A loop tyrosine flanked by helices marks the surface of the regulatory protein RecX examined here as a target for a nanobody (VHH). All structures and outcomes were computed predictions, and none was measured in a laboratory.

RecX sequence: MRDLALAYAGRYATTAAKLKHYLQRKIRERGWANDDEPQVDGLIARFVELGYIDDEAFAEMRQRELLRRGYGARRVEQALHHAGVDSDRIDLPPPSESETRSAALAFARRRRLGPFGAEPPDPRTREKQLAALVRAGHDFEAARAMVDARSEEEAEEWAFGDGE

Starting nanobody: QVQLVESGGGVVQPGRSLRLSCAASGFDFGPFGEGWYRQAPGKQRELVAYIGIFTQKTRYADSVKGRFTISRDNSKNTMYLQMNSLKPEDTAVYYCARSKGYNFLGAYWGQGTQVTVSS

In silico complex, binder last:
């Protein structure tokens, strides 16, 4: 069991919850006869103590990675919840307004939305571009700010400006 | 490949201070944090202190809280461990580690530096 846990934790970005579910599934699949569930919890606690599992470190890097790739705060929250991270037990503030605005700009640049495309979007294309930003986890205000910007500079000023 | 080089170890009397340094060089795959581990004779290696490279959040083993301080100078790619009020129980080989991905499993390790606290 320890060797399975080491292989999993060394190969995959993981959390305590993901590792526990993996080991419980392997116990069922391989038919280990002992009552191994207390041993699973003990192994996970040991891995946390050794720094092999660190849900807070995982969450910090996952949030930063997703924002850098242009995903918004809603998508970040969903990803952490899906990974089994207990937000009550970690100290990770949600993305700041500045971070989410920068992420929306990064997404618009990467997907060539609004002013970053070859030409201004027609109404149907505009609707699809707004939906793409919303699916990426951005609120509607950020989606409109990116897609309806008249120029790349206007979008950038919205994202990096200090406001009015 | 990342190389880590520790320095600053030595022999000191109880109650004195030492400052360990860990200089990092080489290509990185995006580490999440750095830490100091120690291993005393006949004991398993333990995590002493951790610092997030980007967040600067720190964490300490209970046995060193209030006495040890981890810090980082990003411009020099160097991590430090300030060890105050040293006790004989702190005698160990100290290793710096840099995470490889999301944790220290398979981390990059320094060669170790000996810290000896004796009267």
């Amino acid at each position: 069991m320890r060797d399975l846990a080491l292989a999993y934790a060394g190969r995959y970005a993981t959390t305590a919850a993901k590792l526990k579910h993996y080991l419980q599934r392997k116990i069922r699949e391989r038919g280990w006869a002992n009552d191994d569930e207390p041993q699973v919890d003990g192994l996970i606690a040991r891995f946390v103590e050794l720094g092999y599992i660190d849900d807070e470190a995982f969450a910090e890097m996952r949030q930063r990675e997703l924002l850098r790739r242009g995903y918004g705060a809603r998508r970040v929250e969903q990803a952490l919840h899906h990974a089994g991270v207990d937000s009550d037990r970690i100290d990770l503030p949600p993305p700041s307004e500045s971070e989410t605005r920068s992420a929306a700009l990064a997404f618009a640049r990467r997907r060539r939305l609004g002013p970053f495309g070859a030409e201004p979007p027609d109404p149907r294309t505009r609707e699809k571009q707004l939906a793409a930003l919303v699916r990426a986890g951005h609120d509607f205000e950020a989606a409109r700010a990116m897609v309806d910007a008249r120029s790349e500079e206007e979008a950038e000023e919205w994202a990096f400006g200090d406001g009015e | 490949q990342v190389q880590l080089v520790e320095s600053g170890g030595g022999v000191v009397q109880p109650g004195r201070s030492l400052r360990l340094s860990c200089a990092a060089s080489g290509f990185d795959f995006g580490p999440f944090g750095e830490g100091w581990y120690r291993q005393a004779p006949g004991k398993q290696r333990e995590l002493v202190a951790y610092i997030g490279i980007f967040t600067q959040k720190t964490r300490y083993a209970d046995s060193v809280k209030g006495r040890f301080t981890i810090s980082r100078d990003n411009s020099k790619n160097t991590m430090y461990l300030q060890m105050n009020s040293l006790k004989p129980e702190d005698t160990a080989v100290y290793y710096c580690a840099r995470s490889k991905g999301y944790n220290f499993l398979g981390a990059y390790w320094g060669q170790g530096t000996q810290v000896t606290v004796s009267s």

Each variant was compared with the baseline, the best design up to that point. Target residues are labelled RecX; all others belong to the nanobody, whose binding loops are CDR1, CDR2 and CDR3.

## Variant 1: Phe32Val/Arg59Ile

The starting nanobody could not be placed reliably on RecX, so Phe32 (CDR1) and Arg59 (CDR2) had no assignable partners. Replacing both with branched aliphatic residues reduced predicted binding. The variant was also unplaced, leaving no contacts to explain the loss.

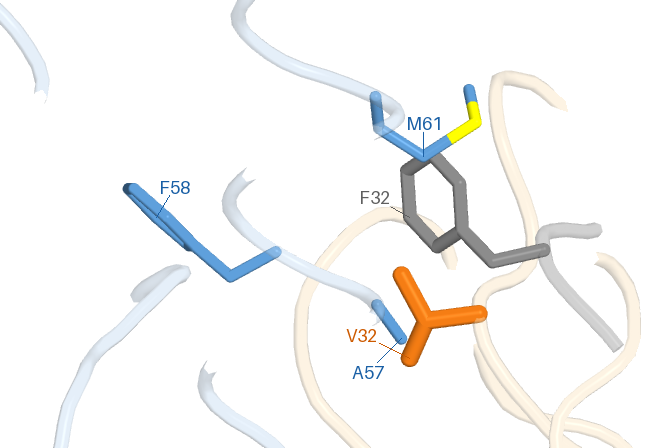
Phe32Val near RecX Ala57, Phe58 and Met61, with the old side chain gray, the new one orange and target residues blue. These views use one predicted model apiece and draw its polar contacts as dashes; the discussion ignores those that don't recur across predictions.

## Variant 2: Gly30Ala/Gly106Asn

Glycines in CDR1 and CDR3, likewise without defined partners, received side chains. The modelled interaction became much stronger, and this variant became the baseline. The nanobody now had a defined position, although Ala30 made no lasting contact and Asn106 only grazed RecX Gly10. These contacts hardly explain the gain; removing glycines may have steadied the loops.

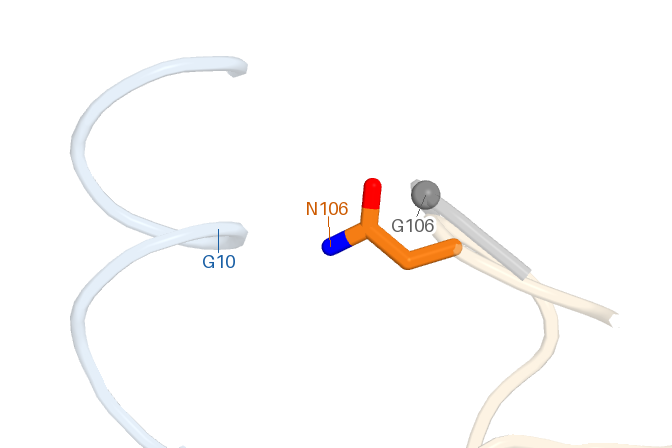
Gly106Asn beside RecX Gly10.

## Variant 3: Thr55Ser/Asn103Gly

Thr55 (CDR2) had rested against RecX Glu60, while Asn103 (CDR3) lay against RecX Tyr52 and hydrogen-bonded to its backbone. Predicted binding was sharply reduced, and no reliable complex emerged. Glycine probably removed a side chain that held the target loop.

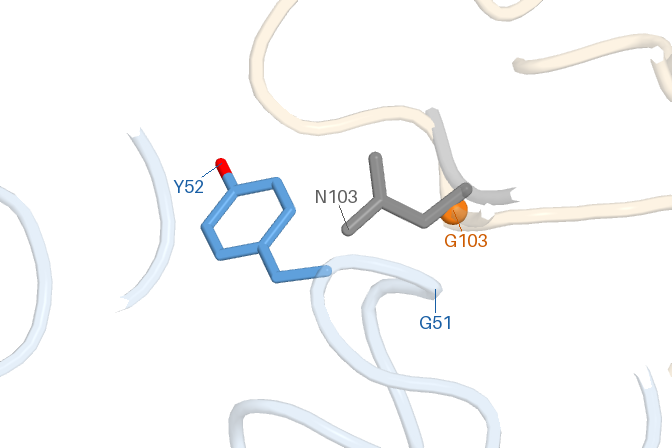
Asn103Gly with RecX Gly51 and Tyr52.

## Variant 4: Phe32Tyr/Leu105Phe

Phe32 had contacted RecX Ala57, Glu60 and Met61, and Leu105 (CDR3) had met RecX Ala9 and Tyr52. Enlarging both was predicted to be highly damaging. Placement became uncertain, perhaps because a rigid ring did not fit the space that leucine filled.

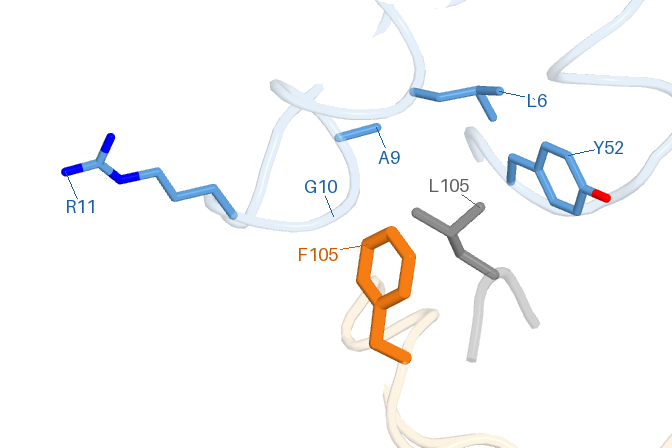
Leu105Phe overlaid on the baseline complex, near RecX Leu6, Ala9, Gly10 and Tyr52.

## Variant 5: Tyr102His/Asn103Asp/Leu105Gln

In CDR3, Tyr102 had touched RecX Ala13, Ala57, Phe58 and Met61 and hydrogen-bonded to the RecX Thr14 backbone, while Asn103 and Leu105 both met RecX Tyr52. The modelled interaction became far weaker and lost its defined geometry. Added charge at 103 or polarity at 105 may have been costly to bury.

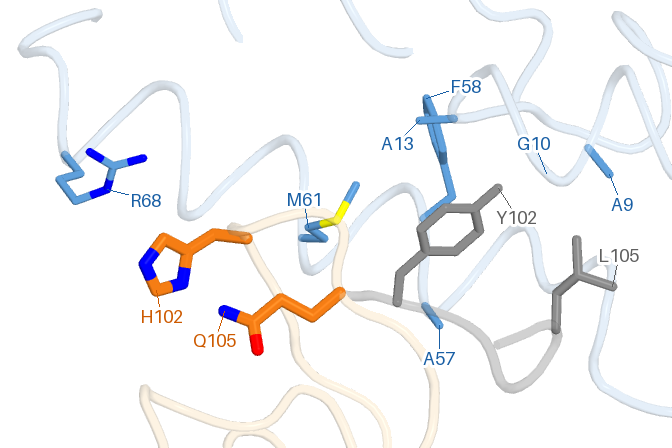
Tyr102His/Leu105Gln overlaid on the baseline complex, near RecX Ala9, Ala13, Phe58 and Met61.

## Variant 6: Tyr50Phe/Gly101Phe

Tyr50 (CDR2) had brushed RecX Ala57, and Gly101 (CDR3) had no consistent partner. With phenylalanine at both, predicted binding was reduced. Phe101 reached RecX Ala13, but Phe50 made no stable contact and Phe32 lost RecX Glu60, suggesting that the added bulk shifted neighbouring loops.

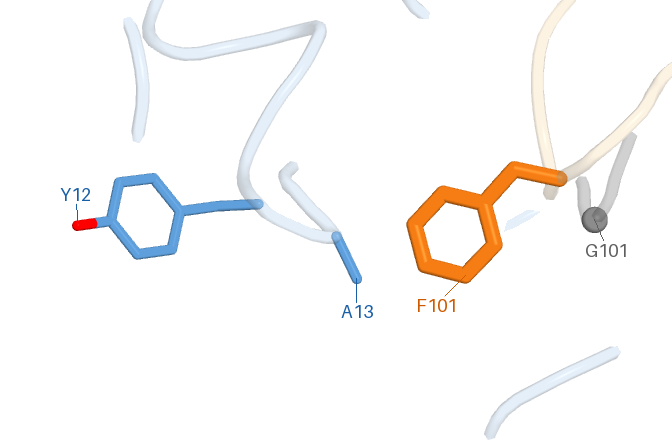
Gly101Phe with RecX Tyr12 and Ala13.

## Variant 7: Tyr50Phe/Asn103Asp/Phe104Arg

Phe104 (CDR3) had shared a backbone-to-backbone hydrogen bond with RecX Gly51, while Asn103 held RecX Tyr52 and Tyr50 grazed RecX Ala57. The combination was predicted to be severely damaging, with no dependable placement. New charges may have disturbed the pairing with the target loop, which lies beside acidic RecX Asp54.

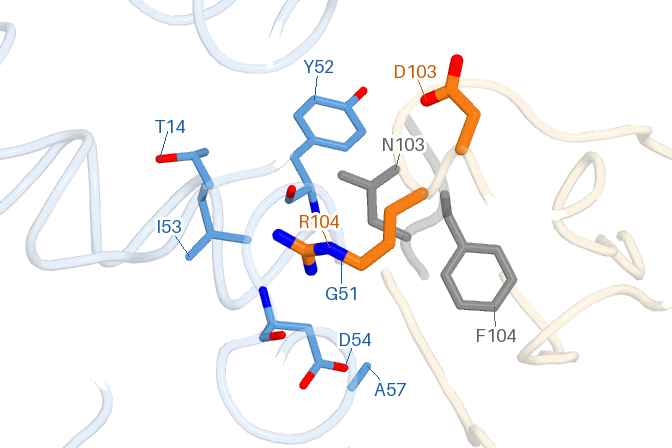
Asn103Asp/Phe104Arg overlaid on the baseline complex, near RecX Gly51, Tyr52 and Asp54.

## Variant 8: Gly101Glu/Phe104Asn/Asn106Ser

Gly101 had lacked a partner, Phe104 had bonded to RecX Gly51, and Asn106 had skimmed RecX Gly10. A much weaker modelled interaction resulted, without a clear binding position. Backbone bonds require no particular side chain, so an altered CDR3 shape is one possible cause.

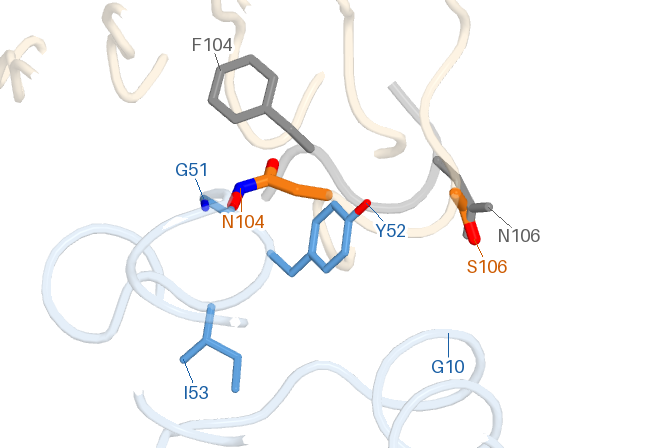
Phe104Asn/Asn106Ser with RecX Gly10, Gly51 and Tyr52.

## Variant 9: Tyr50Lys/Arg59Tyr

Arg59 had formed a salt bridge with RecX Asp54, whereas Tyr50 had scarcely reached RecX Ala57. Predicted binding was essentially unchanged, and the baseline was kept. Tyr59 made no lasting contact, but Lys50 took over the salt bridge, and other contacts were both gained and lost. The positive charge could apparently come from either position.

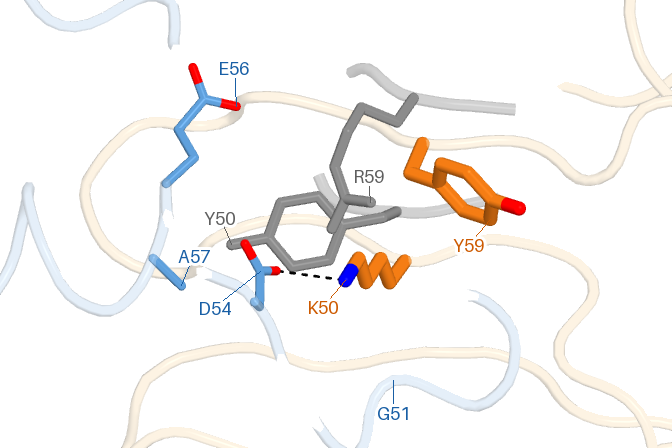
Tyr50Lys/Arg59Tyr with RecX Asp54, Glu56 and Ala57.

## Variant 10: Phe32Ile/Phe104Gln

Phe32 had covered RecX Ala57, Glu60 and Met61, and Phe104 had paired with RecX Gly51. Removing both rings greatly reduced predicted binding and left the complex unresolved. Either ring may have supplied packing or loop support that its replacement could not.

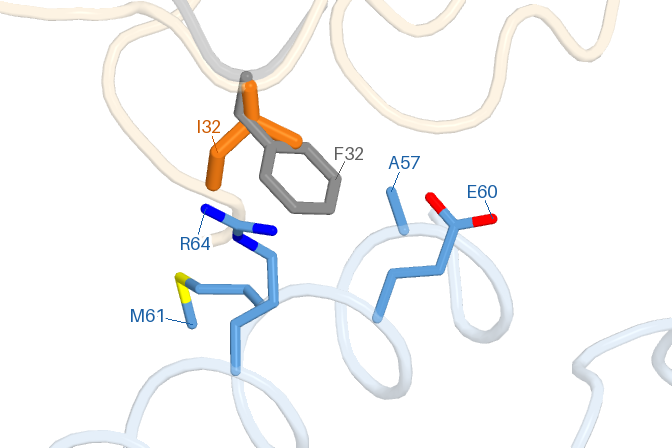
Phe32Ile overlaid on the baseline complex, near RecX Ala57, Glu60 and Met61.

## Variant 11: Gly52Phe/Tyr102Ser

Gly52 (CDR2) had made no regular contact, whereas Tyr102 had spanned RecX Ala13, Thr14, Ala57, Phe58 and Met61. Predicted binding was greatly improved, and both mutations entered the baseline.

Phe52 settled against RecX Glu56 and Ala57, and Ser102 retained RecX Ala57 and Phe58. Tyr50 gained a hydrogen bond to RecX Asp54, Asn106 one to the RecX Gly10 backbone, and Arg59 a salt bridge with RecX Glu56. Phe32 and Thr55 lost RecX Glu60, and Lys57 lost its salt bridge with RecX Asp91. Moving aromatic bulk from CDR3 to CDR2 may have seated the nanobody better, although neither mutation was tested alone.

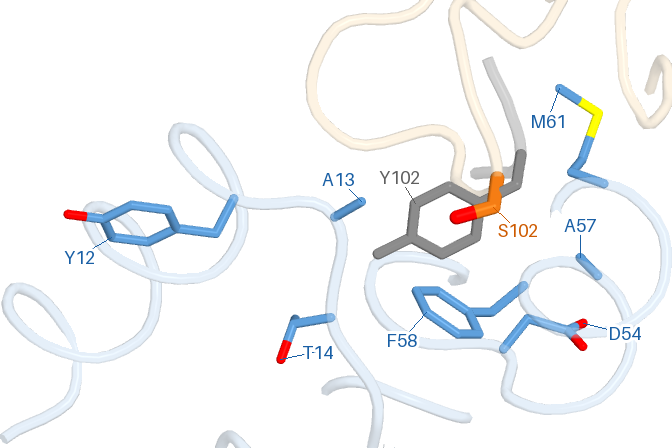
Tyr102Ser with RecX Ala13, Ala57, Phe58 and Met61.

## Variant 12: Lys100Phe/Asn103Gly

Lys100 (CDR3) had no stable partner, while Asn103 still held RecX Tyr52. The modelled interaction weakened drastically, and placement became unreliable. The parallel with variant 3 suggests that the asparagine mattered, though another mutation accompanied its removal each time.

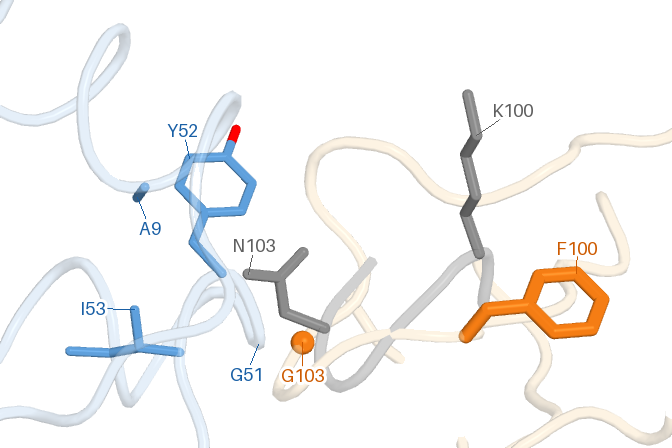
Lys100Phe/Asn103Gly with RecX Ala9, Gly51 and Tyr52.

## Variant 13: Phe54Asp/Gly101Phe/Leu105Gln

Phe54 (CDR2) had leaned on RecX Arg64, Gly101 had grazed RecX Met61, and Leu105 had nestled among RecX Leu6, Ala9, Gly10 and Tyr52. These mutations were predicted to be very damaging and yielded no trustworthy complex. Lost nonpolar packing and crowding at 101 are both plausible causes.

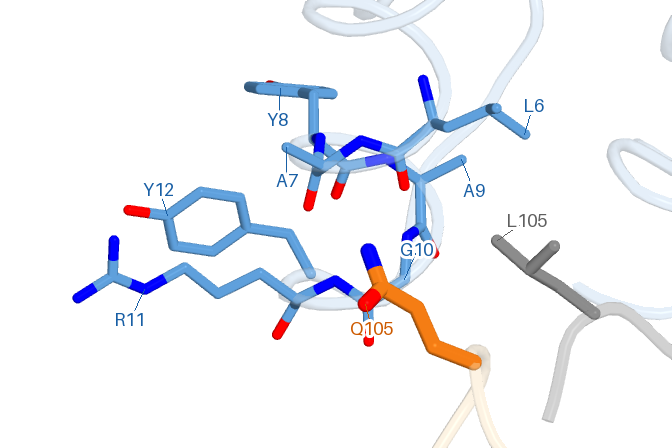
Leu105Gln overlaid on the baseline complex, near RecX Leu6, Ala9 and Gly10.

## Variant 14: Phe54Trp/Asn106Thr

Phe54 had contacted RecX Arg64, and Asn106 had hydrogen-bonded to the RecX Gly10 backbone. Predicted binding was strongly reduced, with no settled orientation. Tryptophan may have been too large, or threonine too short to keep the bond.

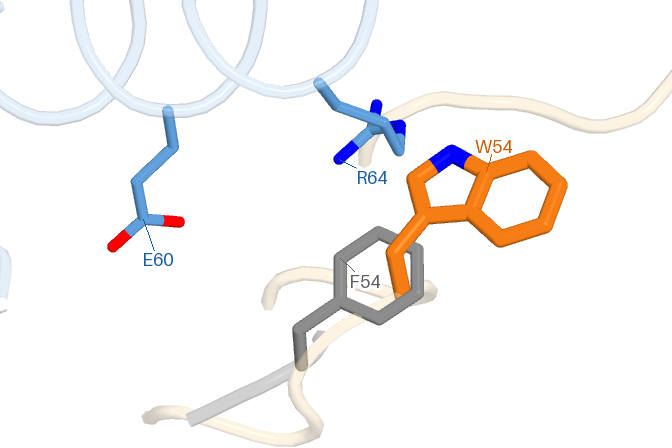
Phe54Trp with RecX Glu60 and Arg64.

## Variant 15: Gly33Leu/Phe54Tyr/Thr55Ser

Gly33 (CDR1) had lacked a steady partner, Phe54 had lain against RecX Arg64, and Thr55 had only brushed RecX Glu60. The set was predicted to be advantageous and was carried forward. Leu33 packed against RecX Ala57, Tyr54 kept RecX Arg64, and Ser55 hydrogen-bonded to RecX Glu60. Elsewhere, Lys57 met RecX Glu56, Ser102 reached RecX Met61, and Arg59 formed a salt bridge with RecX Asp54. The gain probably reflected fuller coverage of this helix.

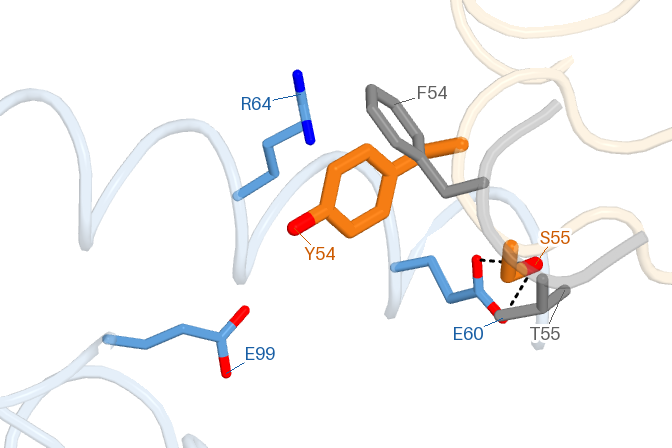
Phe54Tyr/Thr55Ser with RecX Glu60 and Arg64.

## Variant 16: Phe32Tyr/Leu33Val

Both original residues had packed against RecX Ala57, with Phe32 also covering RecX Glu60 and Met61. The pair was predicted to be tolerated, and the baseline stayed. Tyr32 contacted RecX Met61 and Arg64, Val33 only grazed RecX Ala57, and Asn103 lost a hydrogen bond to the RecX Ala9 backbone. New packing may have offset the losses. Tolerance of Tyr32 here points to Leu105Phe as the likelier problem in variant 4.

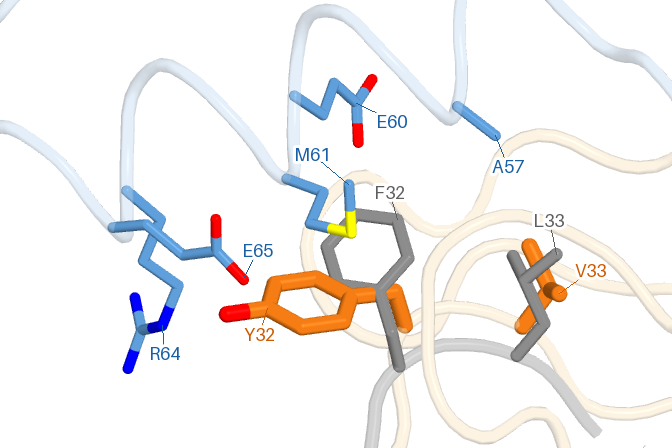
Phe32Tyr/Leu33Val with RecX Ala57, Met61 and Arg64.

## Final design and target preferences

The best design was variant 15, carrying Gly30Ala/Gly33Leu/Gly52Phe/Phe54Tyr/Thr55Ser/Tyr102Ser/Gly106Asn. Its interface was modelled with confidence, and predicted binding was greatly improved over the start.

Final nanobody: QVQLVESGGGVVQPGRSLRLSCAASGFDFAPFLEGWYRQAPGKQRELVAYIFIYSQKTRYADSVKGRFTISRDNSKNTMYLQMNSLKPEDTAVYYCARSKGSNFLNAYWGQGTQVTVSS

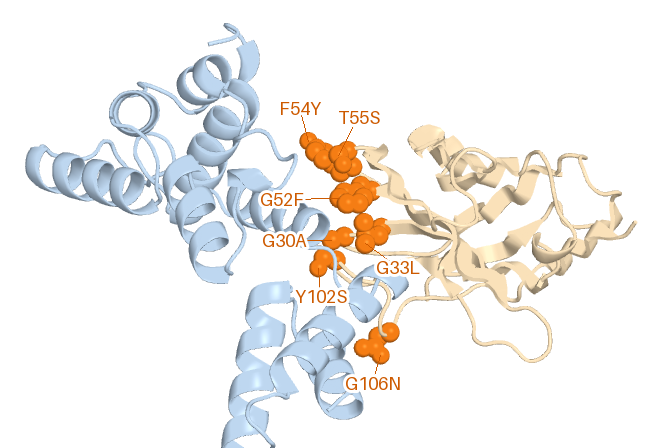
The final complex, with RecX pale blue, the nanobody pale orange and side chains that differ from the start as orange spheres.

The predictions favored a CDR3 that hydrogen-bonded to the target backbone: Asn103 to RecX Ala9 and Tyr52, the Phe104 main chain to RecX Gly51, and Asn106 to RecX Gly10. Leu105 added aliphatic packing beside RecX Tyr52, and framework Tyr37 and Leu47 engaged RecX Leu50.

Along the RecX helix from Glu56 to Arg64, they favored aromatic rings at nanobody positions 32, 52 and 54, leucine at 33, and small serines at 55 and 102. Tyr50, Lys57 and Arg59 offered a hydrogen-bond donor and positive charges to acidic RecX Asp54, Glu56 and Glu60.

The predictions disfavored combinations containing glycine or aspartate at 103, polar residues at 104, glutamine or phenylalanine at 105, serine or threonine at 106, bulk at 101, valine or isoleucine at 32, and aspartate or tryptophan at 54. Because every variant combined mutations, each single-position preference remains an inference.